The target is the protocatechuate 3,4-dioxygenase beta subunit from Gloeobacter.

Target sequence: MRAHGLVLAGLGLLLALPAQAETVYGRVFETLQGSVFTGAKVILLSNPPQQTTTDGQGQYWFRDVKPGAYLVRLVIAGRPEITGRVIVHRGTTIAHLDLSKIGTPGSEDEY

Starting minibinder sequence: MSREERKRREKELFRRLIEGLPEEQRALYREFFRQPPDNGEEYELEEVEGTFENLRAQLGESKGRLIDSVWEEYVKIRRQ

This is the structural model for those sequences.
Amino acid sequence: MRAHGLVLAGLGLLLALPAQAETVYGRVFETLQGSVFTGAKVILLSNPPQQTTTDGQGQYWFRDVKPGAYLVRLVIAGRPEITGRVIVHRGTTIAHLDLSKIGTPGSEDEY
Amino acid sequence: MSREERKRREKELFRRLIEGLPEEQRALYREFFRQPPDNGEEYELEEVEGTFENLRAQLGESKGRLIDSVWEEYVKIRRQ
């Protein structure tokens, strides 16, 4: 099979490398109740999806994230699954997930 | 074409895309396309590409033609 196609794919990949490995950092909390969520599952809906778990201070990280807009699923024991949003830029993106604000109707009224 | 005309065409394309999206995606992607980086420059092409890839993965069966059409036209505008 063709080494020629592999070389072209390699060149394309090489051109994309500088922009591929961004980091997302955030915390999961609830301002109105002051709650910190340890052990919550955070799912970044990239392709393929990435998954992590919040630490003892509610912190989470995703590595190797391509810049772009993503939906984020949040699974907390005893709560319905929650969907948040994050826009990833070059460099480290800080994306805190405040459960007091997720699903707030006001954000959709700003059209 | 001029820089100002290119930006106007991009805005119209993004408006068309946003209006065609389901409600959940509309709120997220309206913000993305309305508020470029702090320095006033356009999003990098790779940031827009990544965003379209995510849209396509999530909505390809129901909105694939809209997404592909807007993406193709956007690339043409960016390359002028």

All structures and effects described here come from computational prediction, and no binding was measured.

## Mutant 1: Glu31→Asp

Glu31→Asp leaves the binder's predicted hold on the target about as it was. The change shortens an acidic side chain in the binder's second helix and keeps its charge. Neither version can be placed reliably on the target, so there are no contacts to compare. The starting design remains the current lead.

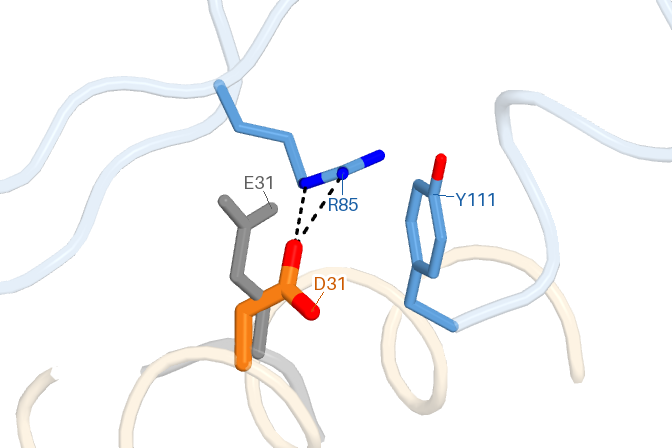
Glu31→Asp near target Arg85 and Tyr111, with the old side chain gray, the new one orange and target residues blue. Throughout, dashed lines are the polar contacts of just the one model drawn; the text follows the consensus of the predictions, so the two can differ.

## Mutant 2: Thr51→Val

The predicted consequence of Thr51→Val is weaker binding than in the current lead. Valine keeps the branched shape of this third-helix threonine but replaces its hydroxyl with a methyl group. Lost hydrogen-bonding ability may be the cause, though neither design has a dependable pose to confirm it. Thr51 stays.

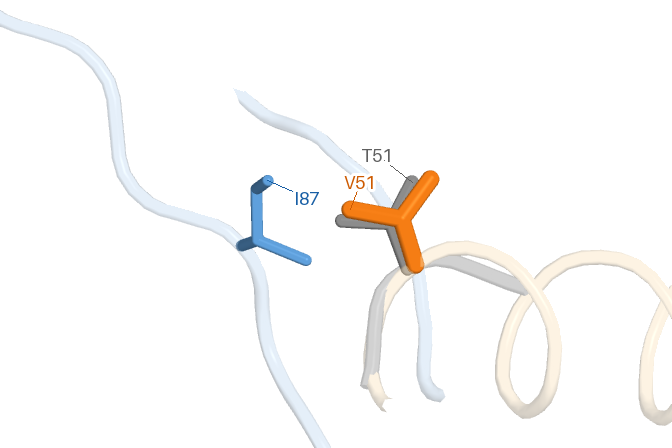
Thr51→Val near target Ile87, with the old binder overlaid on the new pose.

## Mutant 3: Glu46→Asp

For Glu46→Asp, the computed binding outcome against the current lead is a wash. The shorter acid, in the third helix, forms a salt bridge with target Arg90, whereas the glutamate's placement was uncertain. The charges are complementary, but the pairing brings no clear advantage, and the change is not kept.

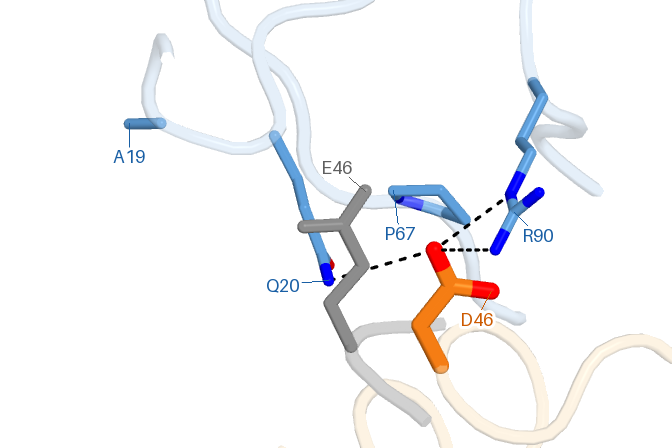
Glu46→Asp with target Ala19, Gln20, Pro67 and Arg90.

## Mutant 4: Leu28→Gln

With Leu28→Gln, the binder is expected to bind much as the current lead does. A polar amide replaces a hydrophobic side chain in the second helix. Docking is unresolved both before and after, so the result says little about which chemistry the target prefers. Leucine is retained.

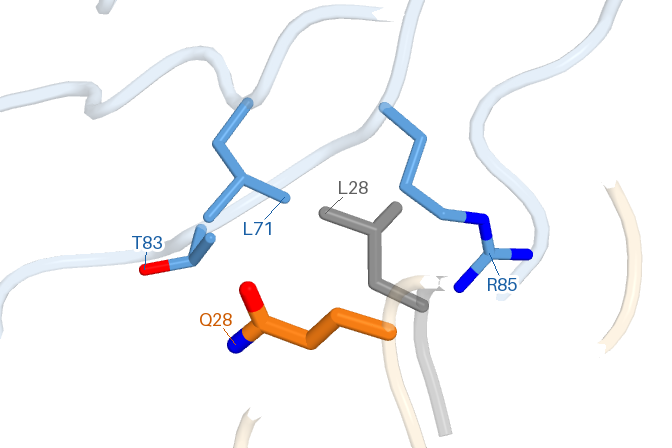
Leu28→Gln near target Leu71, Thr83 and Arg85, with the old binder overlaid on the new pose.

## Mutant 5: Glu23→Tyr

When Glu23→Tyr is introduced, predicted binding holds near the level of the current lead. The second helix trades a negative charge for an aromatic ring, which offers a broad surface for packing. No trustworthy binding arrangement emerges with either residue, and the change is set aside.

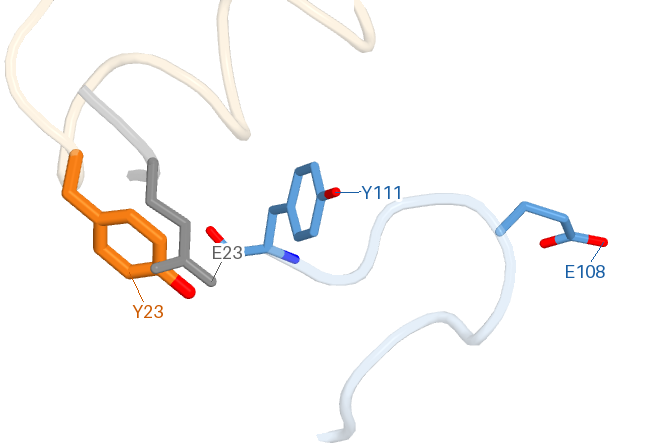
Glu23→Tyr with target Glu108 and Tyr111.

## Mutant 6: Glu31→Leu

Under Glu31→Leu, the modelled interface becomes neither stronger nor weaker. Unlike the earlier aspartate, leucine removes the charge from this second-helix position altogether. The binder still lacks a settled place on the target, which may explain why such different side chains fare alike. The current lead keeps Glu31.

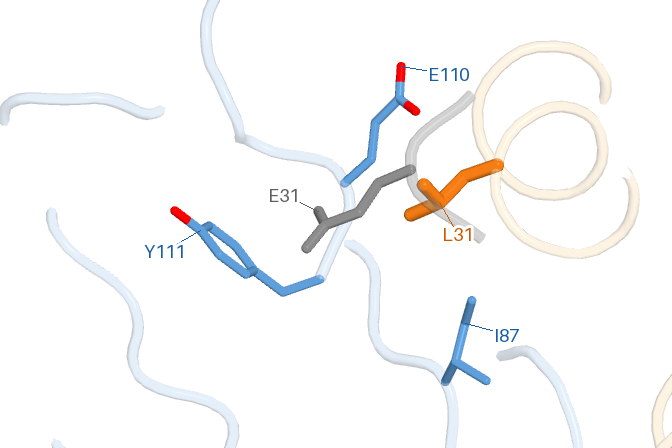
Glu31→Leu with target Ile87, Glu110 and Tyr111.

## Mutant 7: Ala57→His

Ala57→His leaves the computed grip on the target essentially unchanged from the current lead. Histidine adds bulk and hydrogen-bonding groups to the third helix, but neither it nor the alanine can be assigned a reliable partner. The change is dropped.

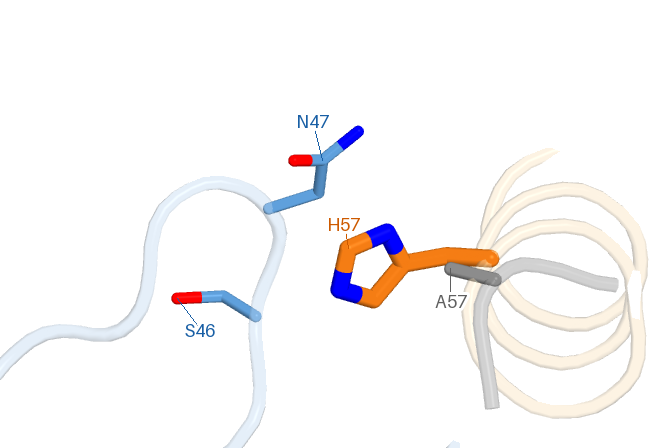
Ala57→His with target Ser46 and Asn47.

## Mutant 8: Gln25→Met

The expected consequence of Gln25→Met is preserved binding. A flexible, nonpolar side chain replaces an amide of similar size in the second helix. The binder's position remains as uncertain as before, and the starting design continues as the current lead.

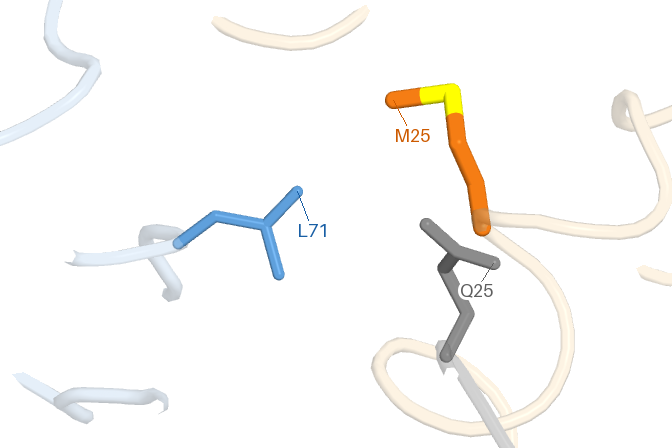
Gln25→Met with target Leu71.

## Mutant 9: Glu72→Asp

The predicted outcome for Glu72→Asp, compared with the current lead, is a gain in binding. The binder now adopts a defined pose, yet Asp72, in the third helix, makes no persistent contact with the target. The contacts therefore do not explain the gain, which may arise indirectly through the binder's own conformation. This mutant becomes the current lead.

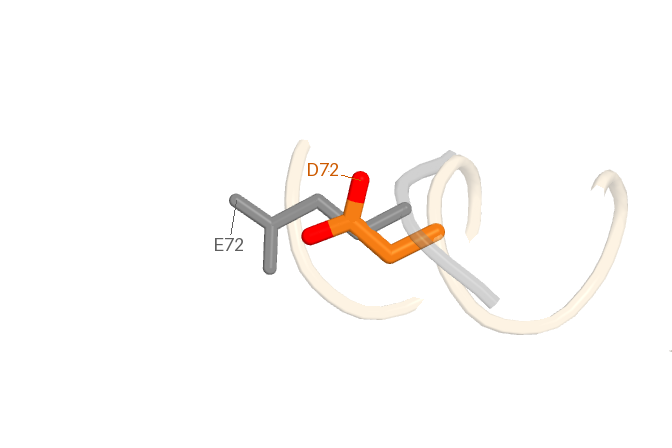
Glu72→Asp, with no target residue near enough to be drawn.

## Mutant 10: Ala27→Ser

With Ala27→Ser, the binder is predicted to bind less avidly than the current lead. Ala27, in the second helix, rests against Arg85 on a target strand; with serine, the pose becomes uncertain. A small nonpolar group plausibly suits this close contact better than a hydroxyl, and serine is also less favorable in a helix. Alanine stays.

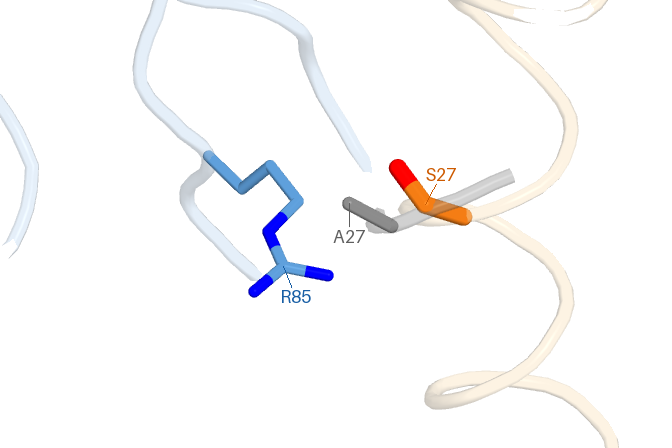
Ala27→Ser with target Arg85.

## Mutant 11: Glu24→Asn

When Glu24→Asn is made in the current lead, computed binding worsens. Binder Glu24, in the second helix, lies against target Leu71 and forms a salt bridge with target Arg73, both strand residues. Asparagine is shorter and neutral, and the mutant has no reliable pose. Reach, charge or both probably matter here, and glutamate is kept.

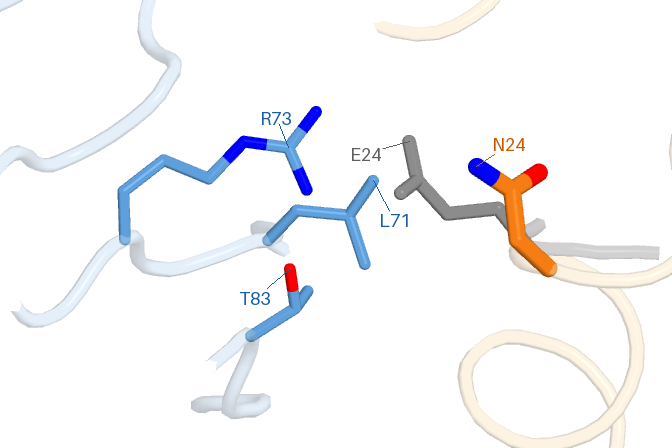
Glu24→Asn overlaid on the earlier pose, with target Leu71, Arg73 and Thr83.

## Mutant 12: Glu44→Asp

Under Glu44→Asp, the interface is predicted to become stronger than in the current lead. Glu44, in a binder loop, had no lasting target contact, whereas Asp44 forms a salt bridge with target Arg90. The pose shifts, and binder Glu46 loses its packing against that arginine while keeping its own salt bridge to it.

The shorter acid may present its charge more favorably, although the gain could also come from the repositioning. This mutant, with both Asp44 and Asp72, is now the current lead.

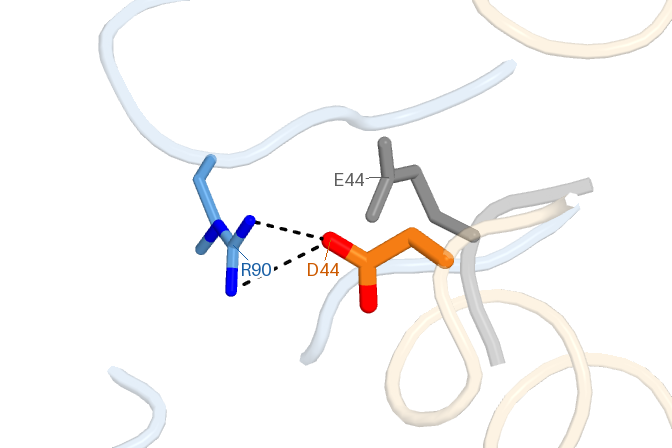
Glu44→Asp with target Arg90.

## Mutant 13: Glu46→Asp

Glu46→Asp, this time in the current lead, leaves the modelled hold on the target roughly the same. Binder Glu46 nestles against target Gln20 and pairs with target Arg90. Aspartate only grazes those residues, along with target Lys66 and Pro67. As earlier, shortening this acid is tolerated, suggesting that its exact contacts are not decisive. The change is not carried forward.

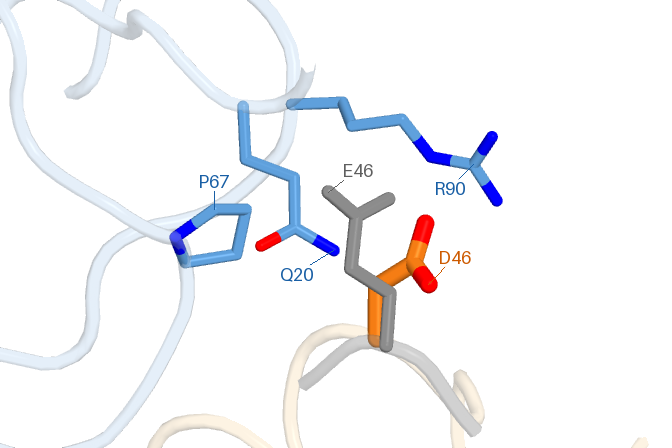
Glu46→Asp with target Gln20, Pro67 and Arg90.

## Mutant 14: Glu53→Leu

The predicted consequence of Glu53→Leu is greatly weakened binding relative to the current lead. Glu53, in the binder's third helix, forms a salt bridge with Lys66 in a target loop. Leucine cannot pair with that charge, and the binder no longer docks in a dependable way. The ion pair appears to help fix its position, and Glu53 is retained.

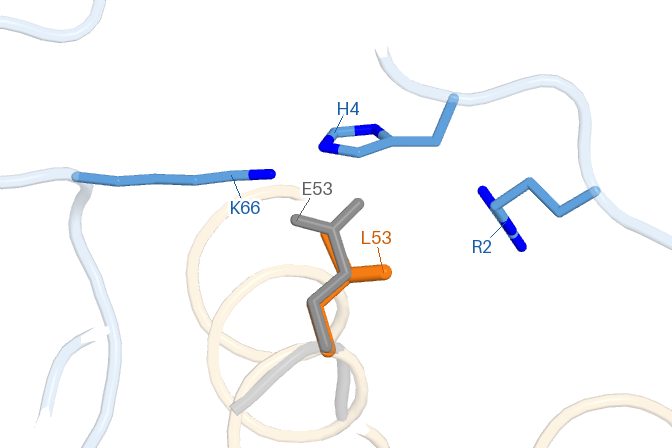
Glu53→Leu overlaid on the earlier pose, with target Arg2, His4 and Lys66.

## Mutant 15: Gln58→Arg

For Gln58→Arg, the computed binding outcome against the current lead is a large gain. Gln58, in the third helix, hydrogen-bonds to the backbone of target Leu45. Arginine instead lies against Leu45 and hydrogen-bonds to the backbone of neighboring Ser46. Its long hydrocarbon stem and hydrogen-donating tip seem well matched to a loop offering both a nonpolar side chain and accessible backbone.

The pose shifts as well. Binder Asn54 exchanges a hydrogen bond to the backbone of target Ala69 for one to that of Leu45, and settles against Ser46. Binder Glu47 loses contact with target Pro67, and binder Glu46 comes near the like-charged target Glu22. Closer engagement of the Leu45 loop apparently outweighs these costs. This mutant becomes the current lead.

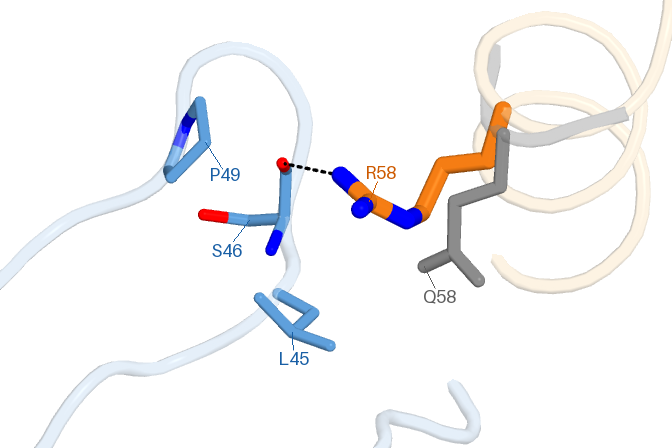
Gln58→Arg with target Leu45, Ser46 and Pro49, with the old binder overlaid on the new pose.

## Mutant 16: Glu53→Arg

With Glu53→Arg, the binder is expected to bind far less avidly than the current lead. The salt bridge to target Lys66 disappears, and Arg53 merely brushes target Leu15. The pose moves, and binder Glu46 loses its hydrogen bond to target Gln20. Arginine could repel the lysine, but neutral leucine is also very costly here, so loss of the negative charge is the likelier shared cause. Glu53 stays.

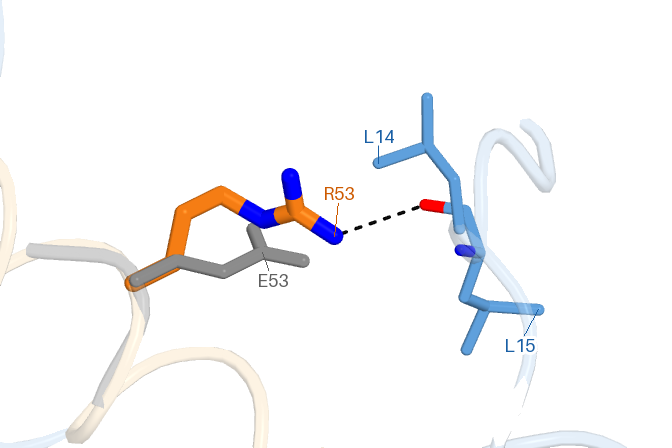
Glu53→Arg with target Leu14 and Leu15, with the old binder overlaid on the new pose.

## The resulting design

The best design is mutant 15, carrying Glu44→Asp + Gln58→Arg + Glu72→Asp. It has a confidently modelled interface and is predicted to bind far better than the starting design.

Final sequence: MSREERKRREKELFRRLIEGLPEEQRALYREFFRQPPDNGEEYDLEEVEGTFENLRARLGESKGRLIDSVWDEYVKIRRQ

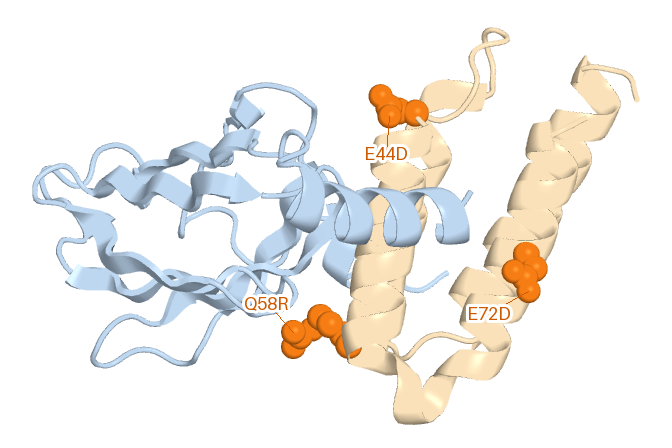
The whole final complex, with the target pale blue, the binder pale orange and the side chains that differ from the start as orange spheres.

## What the target wants from a binder

Along the third helix, the predictions favor an acid at binder position 53, facing target Lys66, and arginine at 58, against target Leu45 and Ser46. Binder Asn54 reinforces this region through hydrogen bonds to the backbone of target Leu45 and Asn47. The binder's Thr51 hydrogen-bonds to the backbone of target Ala69, and its Glu47 to target His89. Position 46, near target Arg90, accepts either acid.

Along the second helix, they favor a long acid at 24, reaching target Arg73, and a small nonpolar residue at 27, against target Arg85. Binder Leu28 and Phe32 supply hydrophobic packing around target Ala69, Leu71 and Ile87, while binder Glu31 pairs with Arg85. Changes at 28 and 31 were tried only before the pose settled, so their neutral results do not show that these sites are free to vary.

Aspartate is favored at 44 and 72, although neither is among the final interface contacts, so the Asp44 salt bridge does not appear to persist. Above all, the predictions argue against giving up the negative charge at 53. They also disfavor asparagine at 24, serine at 27 and, on evidence from the starting design alone, valine at 51.